A tryptophan on a helix of the ribosomal silencing factor RsfS is our landmark today. It belongs to a site rich in aromatic rings, with leucines, arginines and acidic residues among them. This RsfS, from an unclassified Candidatus Omnitrophota bacterium, is our target, and the binder is a nanobody.

Here is the target: MAAKKKVTLGKTITGKEKALKILSFALGKKAQDPIIIDIRSLSHFCDYFILCSGTSQRHARAIYEEVIKSSKKNKIGIHHCENDSSSSWLLVDYYDIIMHIFTEESREFYGIERLWREAKRIRIPKKVLGNTEFNS

And here is the starting nanobody: QVQLVETGGGLVQPGGSLKLSCAASGSVDRILLMGWYRQAPGKQRELVATMAFNGGTDSEDSVKGRFTISRDNAKNTVYLQMNSLKPEDTAVYYCNAVQIFGGVKDYWGQGTQVTVSS

This is the structural model for those sequences.
């Protein structure tokens, strides 16, 4: 059996590009305070965390639902996405990327991004943030 | 399901030390973090110290330099070494574990009392 190298070319997104695309779905529902953390050098758990916030449990749930819907439309495979209890911390697992959608209160309470403060952050381009800001 | 077993609380004089232990058992795959929170009477539950699966830590500023979180991966156990204890550290200390299992599952121990008093 031949080793699987790279069977995807040009049209399949991976890595940072995939994380940015997934984040753009959440931003389409006005997700707040987005960050992307590169954890590849720290663990084999996954490659990237995406963190963002909703302004309420209802808003966090709306972001979660939009991310799932848009991922399916864009043929980005989801491994698992069940919400176990409340809408204060929702998770979408893509194997290589884990998206975390918090309320602001739960984000501060659990301190996930502080736990990985030493990890590299991925720059989020202005166009992904949905701003029509001036360039140059 | 994850079960948390806490030990190590008690009564201690100011300046003293205690070591808390929290062991996770059961279905312990994909625990993202474990750690300790505390709640003093009339106060909100607050972070004390947590440790992520990769060894990254977080702690409240008022305990930095005095409290140290550590772990034993073989036992799925985290420890809180508490030194130079002050009356303001008096609280119920709760073990927390967060598991990623298709979603977020948040487990709490029943808490252990730490009382710092002369």

Nobody has made or assayed these binders, so every structure and binding effect is a prediction. Numbering runs sequentially along each chain, without an antibody scheme. Each design is built on the best one so far, which I'll call the parent sequence.

We begin in the binder's CDR3 with Ile100 to Leu. The isoleucine rests against the target's Phe45 and Leu91. The variant's predicted affinity, set against the parent sequence, comes out even, so isoleucine stays. Leucine reaches the same partners, presumably because it offers the same amount of hydrocarbon in a slightly different shape.

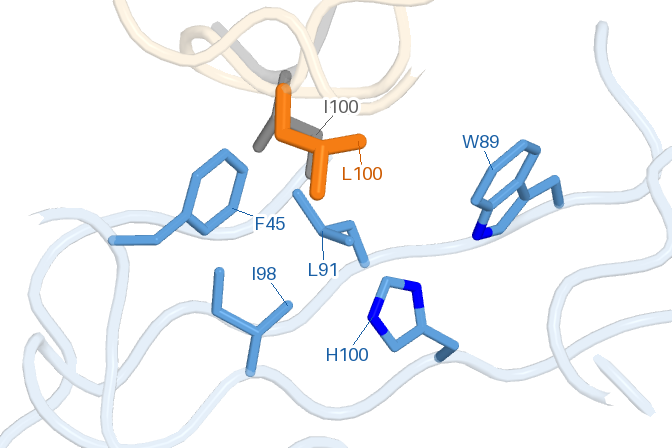
Ile100 to Leu, with the old side chain in gray, the new one in orange, and target residues Phe45, Trp89, Leu91, Ile98 and His100 in blue. The close-ups each come from a single predicted structure, whose polar contacts are dashed; the text counts only contacts that most of the models share.

Further along CDR3 comes Lys105 to Leu, where the lysine has no lasting contact with the target. On this prediction, the mutation would make binding no different, and we keep lysine. Leucine finds no steady partner either, which probably explains the indifference.

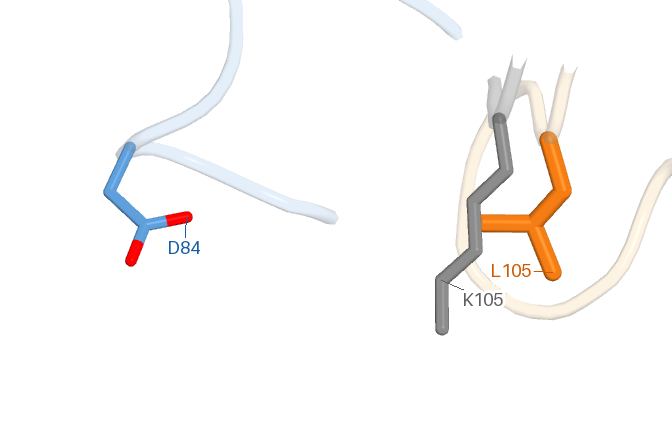
Lys105 to Leu, shown with the target's Asp84.

Now take Val98 to Asp, also in CDR3. The valine lies against the target's Trp89 and Tyr110. Placed in the parent sequence, this mutation shifts predicted binding very unfavorably, and it is dropped. The nanobody can no longer be positioned reliably, so I have no new contacts to describe. A likely reason is the cost of taking a carboxylate out of water and burying it against aromatic rings.

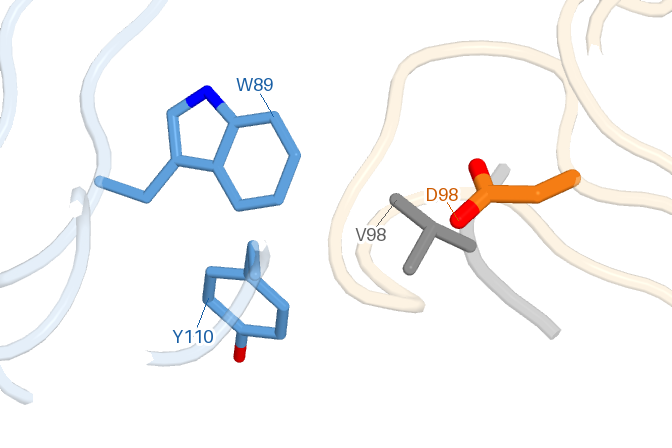
Val98 to Asp, shown with the target's Trp89 and Tyr110.

Over in CDR2 we have Asn54 to Ser. The asparagine touches the target's Leu42 and Trp116, our landmark, and hydrogen bonds to that tryptophan. In computed affinity, the serine variant comes out ahead, and it becomes the parent sequence. Serine keeps the hydrogen bond and the Leu42 contact but no longer presses against the tryptophan. Perhaps a smaller polar group makes the same bond with less crowding.

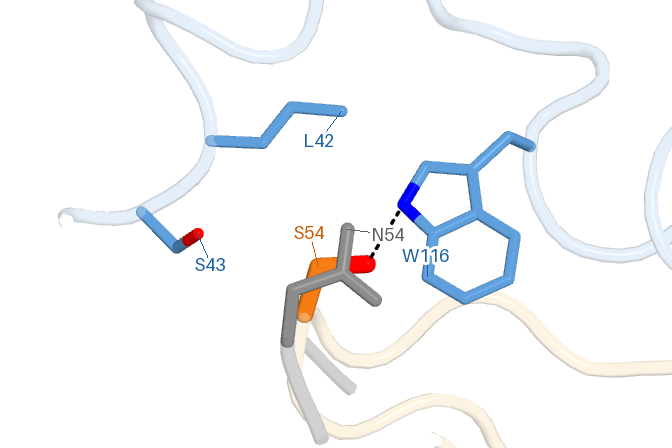
Asn54 to Ser, with target residues Leu42, Ser43 and Trp116.

Next is Gly102 to Asp in CDR3, where the glycine only grazes the target's His80, Cys81, Glu82 and Leu91. As modelled, this would leave binding about as strong as before, so glycine stays. Aspartate merely brushes His80 and Glu82, apparently too lightly for its charge to matter.

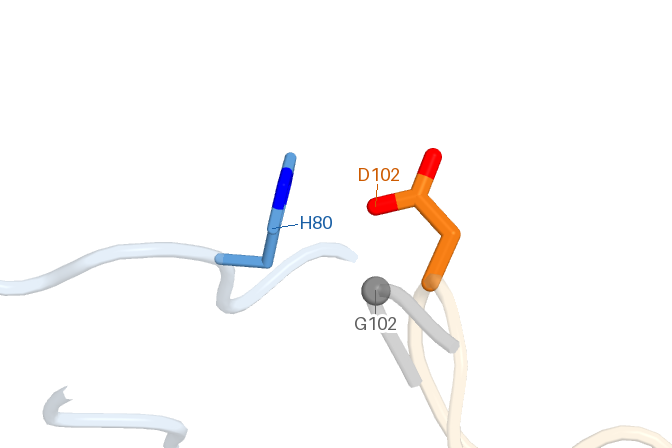
Gly102 to Asp, shown with the target's His80.

Here three mutations arrive together: Ile31 to Tyr in CDR1, Asp58 to Pro in CDR2, and Val104 to Asn in CDR3. Ile31 has no steady partner. Asp58 lies against the target's Arg114 and Leu115 and forms salt bridges with Arg114 and Arg117, while Val104 covers the target's Trp89 and Leu91. Put into the parent sequence, the trio shifts predicted binding sharply for the worse, and none is kept. No trustworthy arrangement of the complex emerges. Proline cannot make those salt bridges, and asparagine brings a polar group to a greasy patch, but we can't assign the loss to any single mutation.

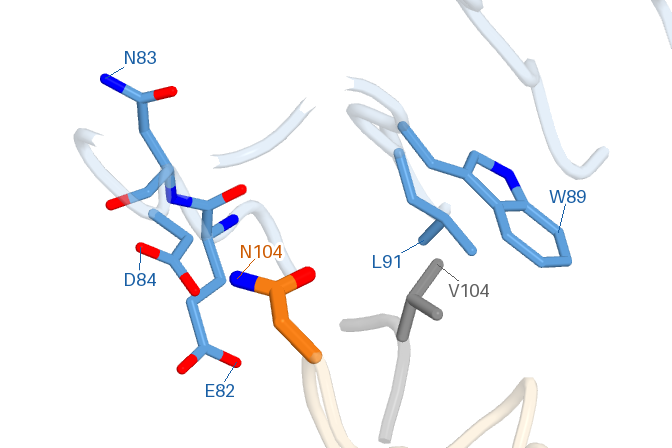
Val104 to Asn, with the variant laid onto the earlier design's pose beside target residues Glu82, Asn83, Asp84, Trp89 and Leu91.

Consider Leu32 to Asn in CDR1. The leucine sits among the target's Phe49, Trp89 and Trp116. Against the parent sequence, this variant's predicted affinity comes out behind, so leucine remains. Asparagine holds no steady contact. The binder's Arg30 also loses the target's Phe45 and its salt bridge to Asp93, and the binder's Phe53 leaves Ser43. Binder residues Ile100 and Phe101 pick up hydrophobic contacts, but these seem not to make up for a leucine among aromatic rings.

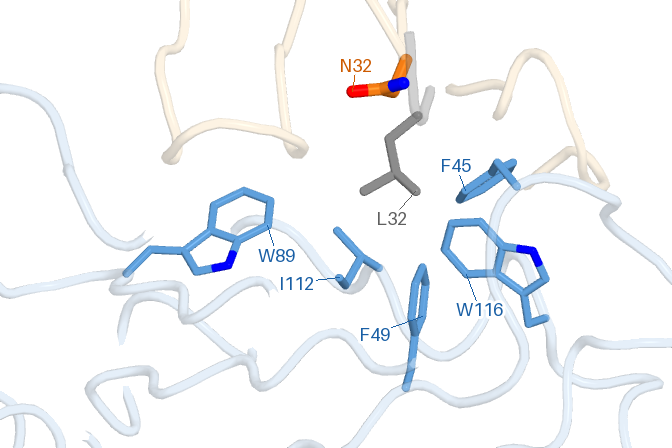
Leu32 to Asn, with target residues Phe45, Phe49, Trp89, Ile112 and Trp116.

Another design combines Asp29 to Ser in CDR1, Ala52 to Gly in CDR2, and Val98 to Ile in CDR3. Asp29 has no lasting contact, Ala52 meets the target's Leu115 and Trp116, and Val98 meets its Trp89 and Tyr110. On this prediction, the set would make binding stronger, and all three enter the parent sequence. Ser29 stays free, Gly52 only skims alanine's partners, and the binder's Ile98 retains valine's. The binder's Phe53 now reaches the target's Ile39 and Phe49, while its Asp58 slips off Leu115. Isoleucine may fill the aromatic patch more fully, and glycine may let CDR2 settle, but no mutation here can claim the credit alone.

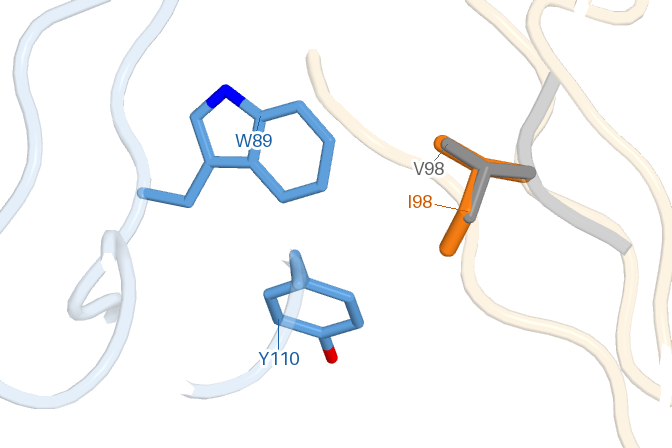
Val98 to Ile, shown with the target's Trp89 and Tyr110.

Now Val104 to Ser changes the CDR3 valine that covers the target's Trp89 and Leu91. In the parent sequence, it shifts modelled binding unfavorably and is set aside. Serine still meets Trp89 but loses Leu91, suggesting that it is too small and polar to span this patch.

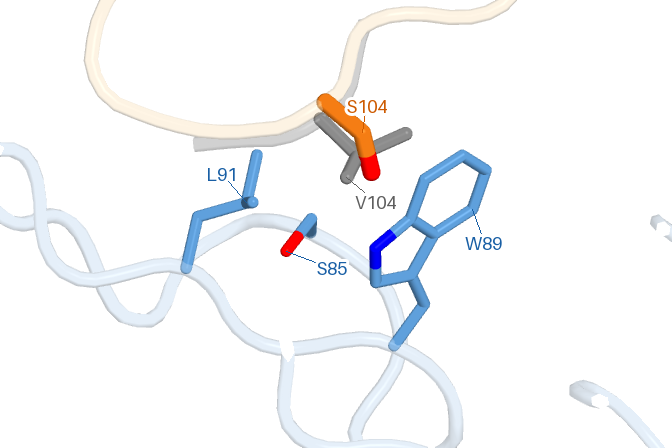
Val104 to Ser, with target residues Ser85, Trp89 and Leu91.

We return to CDR3 position 100 with Ile100 to Phe. By now this isoleucine touches the target's Phe45 and Leu91 and the target's own Ile98. The variant's expected affinity comes out far behind that of the parent sequence, which stands. Yet the ring keeps those partners and adds the target's His100, so the contacts alone don't explain the loss. Since leucine is tolerated, my inference is that the space suits an aliphatic chain and a bulky, rigid ring strains the fit.

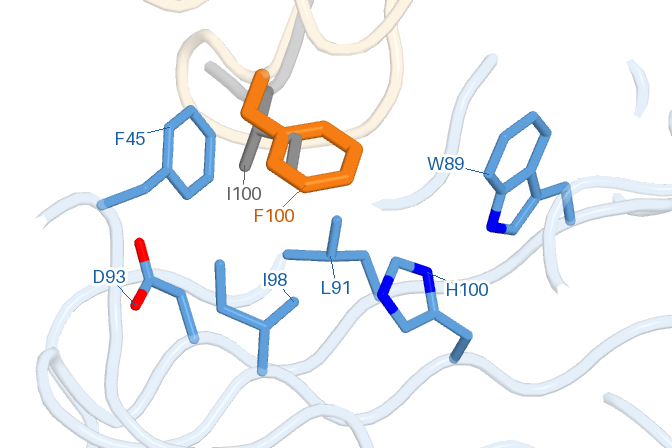
Ile100 to Phe, with target residues Phe45, Trp89, Leu91, Asp93, Ile98 and His100.

Near the end of CDR3 we have Asp106 to His. The aspartate hydrogen bonds to the target's Tyr110. By this calculation, histidine would make binding stronger, and it joins the parent sequence. It lies against Tyr110 in place of the hydrogen bond, and the binder's framework Leu47 gains contact with the target's Phe109. A largely neutral ring plausibly suits this aromatic surface better than a negative charge does.

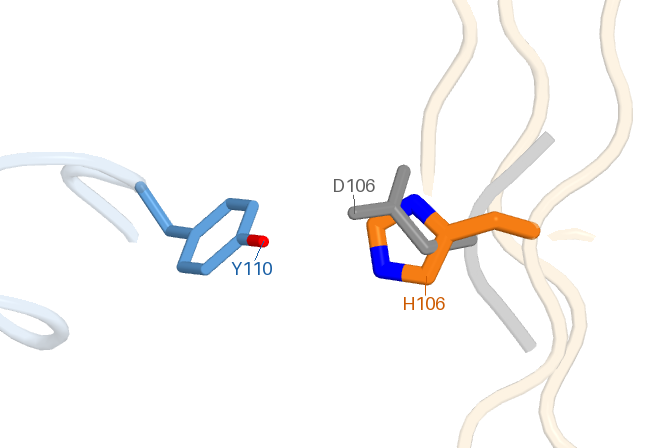
Asp106 to His, shown with the target's Tyr110.

Back in CDR2, take Ser54 to Leu. The serine is hydrogen bonded to the target's Trp116. Placed in the parent sequence, leucine moves predicted binding in the unfavorable direction, so serine stays. Leucine leans on the target's Leu42 and Trp116 but cannot make the bond, and the neighboring binder residue Phe53 loses Ile39. Together with the asparagine result, this suggests a position that prefers to be both small and polar.

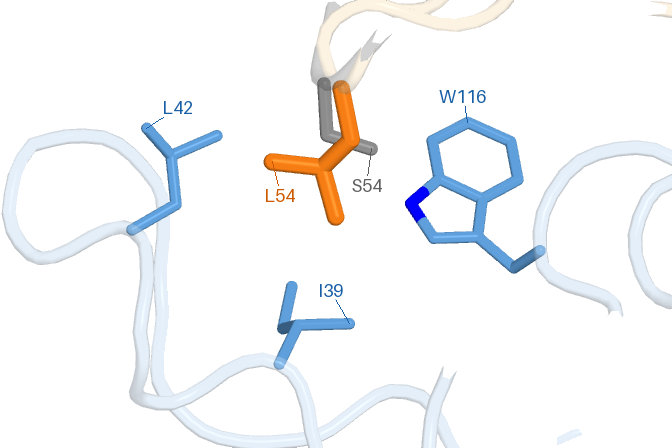
Ser54 to Leu, with target residues Ile39, Leu42 and Trp116.

Then there is Ile31 to Lys in CDR1, where the isoleucine now just brushes the target's Phe45. Set against the parent sequence, the variant's computed affinity falls far behind, and we keep isoleucine. Lysine makes fuller contact with Phe45, but the binder's Arg30 loses both that ring and its salt bridge to Asp93, and its Leu32 loses Phe49. CDR3 gains contacts with the target's Trp89 and Ile98. It looks as though lysine displaces its neighbors at a cost those gains can't repay.

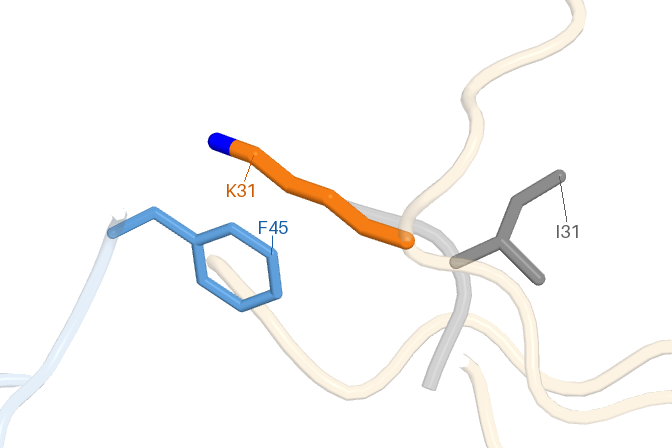
Ile31 to Lys, shown with the target's Phe45.

Next comes Phe53 to Arg in CDR2. The phenylalanine touches the target's Ile39, Ser43, Phe45, Phe49 and Trp116. On this prediction, arginine would make binding weaker, and it is not carried forward. Of those partners it retains only Phe45, which the binder's Leu32 now touches too. A charged side chain is probably a poor substitute for a ring in this mostly nonpolar pocket.

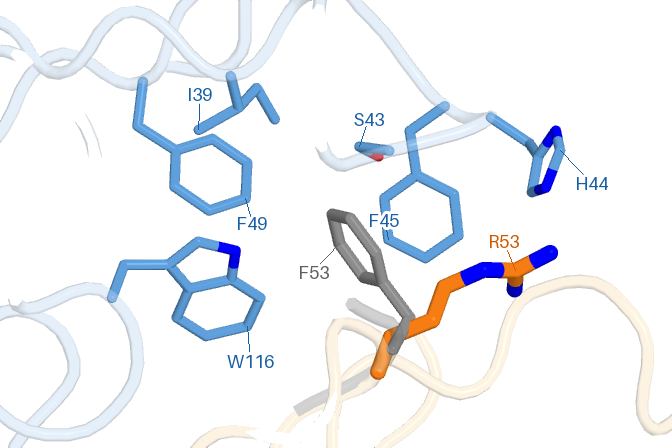
Phe53 to Arg, with target residues Ile39, Ser43, His44, Phe45, Phe49 and Trp116.

Now consider Val104 to Gly, again at the CDR3 valine on the target's Trp89 and Leu91. Introduced into the parent sequence, it shifts expected binding unfavorably, so valine stays. Glycine only grazes Leu91, and the binder's Leu47 leaves Phe109. The binder's Ile100 reaches Asp93, and its His106 meets Trp89 and hydrogen bonds to Tyr110. As with serine, the likely cost is the missing hydrophobic cover.

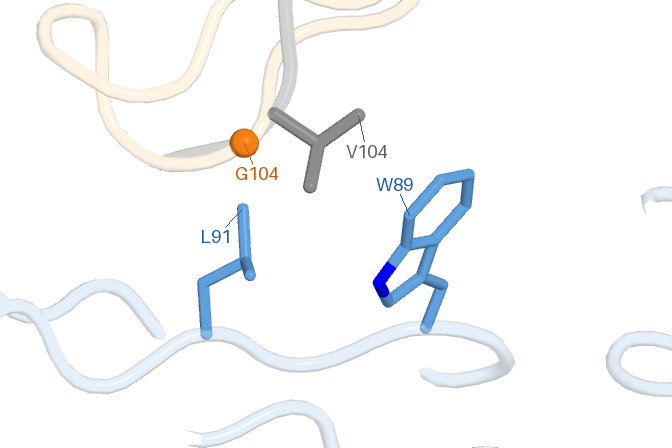
Val104 to Gly, shown with the target's Trp89 and Leu91.

That leaves us with the best design overall, which carries Asp29 to Ser, Ala52 to Gly, Asn54 to Ser, Val98 to Ile and Asp106 to His. It is predicted to bind far better than the starting nanobody, and its interface is modelled with confidence.

Here is its sequence: QVQLVETGGGLVQPGGSLKLSCAASGSVSRILLMGWYRQAPGKQRELVATMGFSGGTDSEDSVKGRFTISRDNAKNTVYLQMNSLKPEDTAVYYCNAIQIFGGVKHYWGQGTQVTVSS

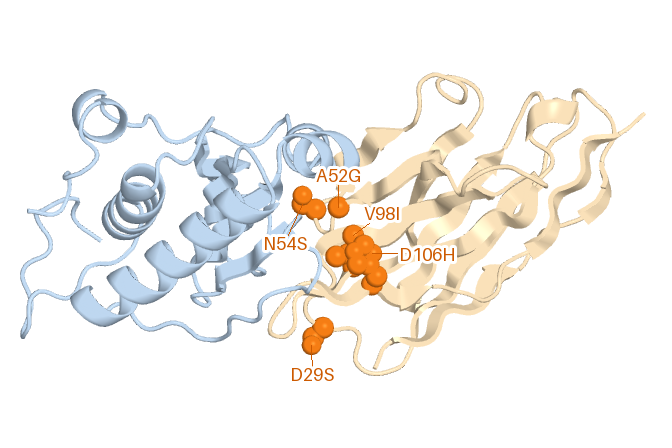
The whole final complex, with the target in pale blue, the binder in pale orange, and the side chains that differ from the start as orange spheres.

So what does this target want? The predictions favor well-fitted hydrophobic side chains on its aromatic surface. In the binder, that means Leu32 among the target's Phe49, Trp89 and Trp116, and Phe53 in the pocket beside Trp116. It also means medium-sized aliphatic residues at binder positions 98, 100 and 104, covering the target's Phe45, Trp89, Leu91 and Tyr110.

They favor a small hydrogen-bonding residue at binder position 54 for Trp116, and histidine over aspartate at 106 for Tyr110. The preferred designs also retain the salt bridges from the binder's Arg30 to Asp93 and from its Asp58 to Arg114 and Arg117, although neither binder residue is changed on its own. Binder positions 102 and 105 tolerate the mutations tried, though Lys105 does pair with the target's Glu82 in the final model.

And the predictions argue against polar or charged replacements at the hydrophobic positions, against stripping the side chain from 104, against an aromatic ring at 100 or leucine at 54, and against lysine at 31, where a new contact appears to come at its neighbors' expense.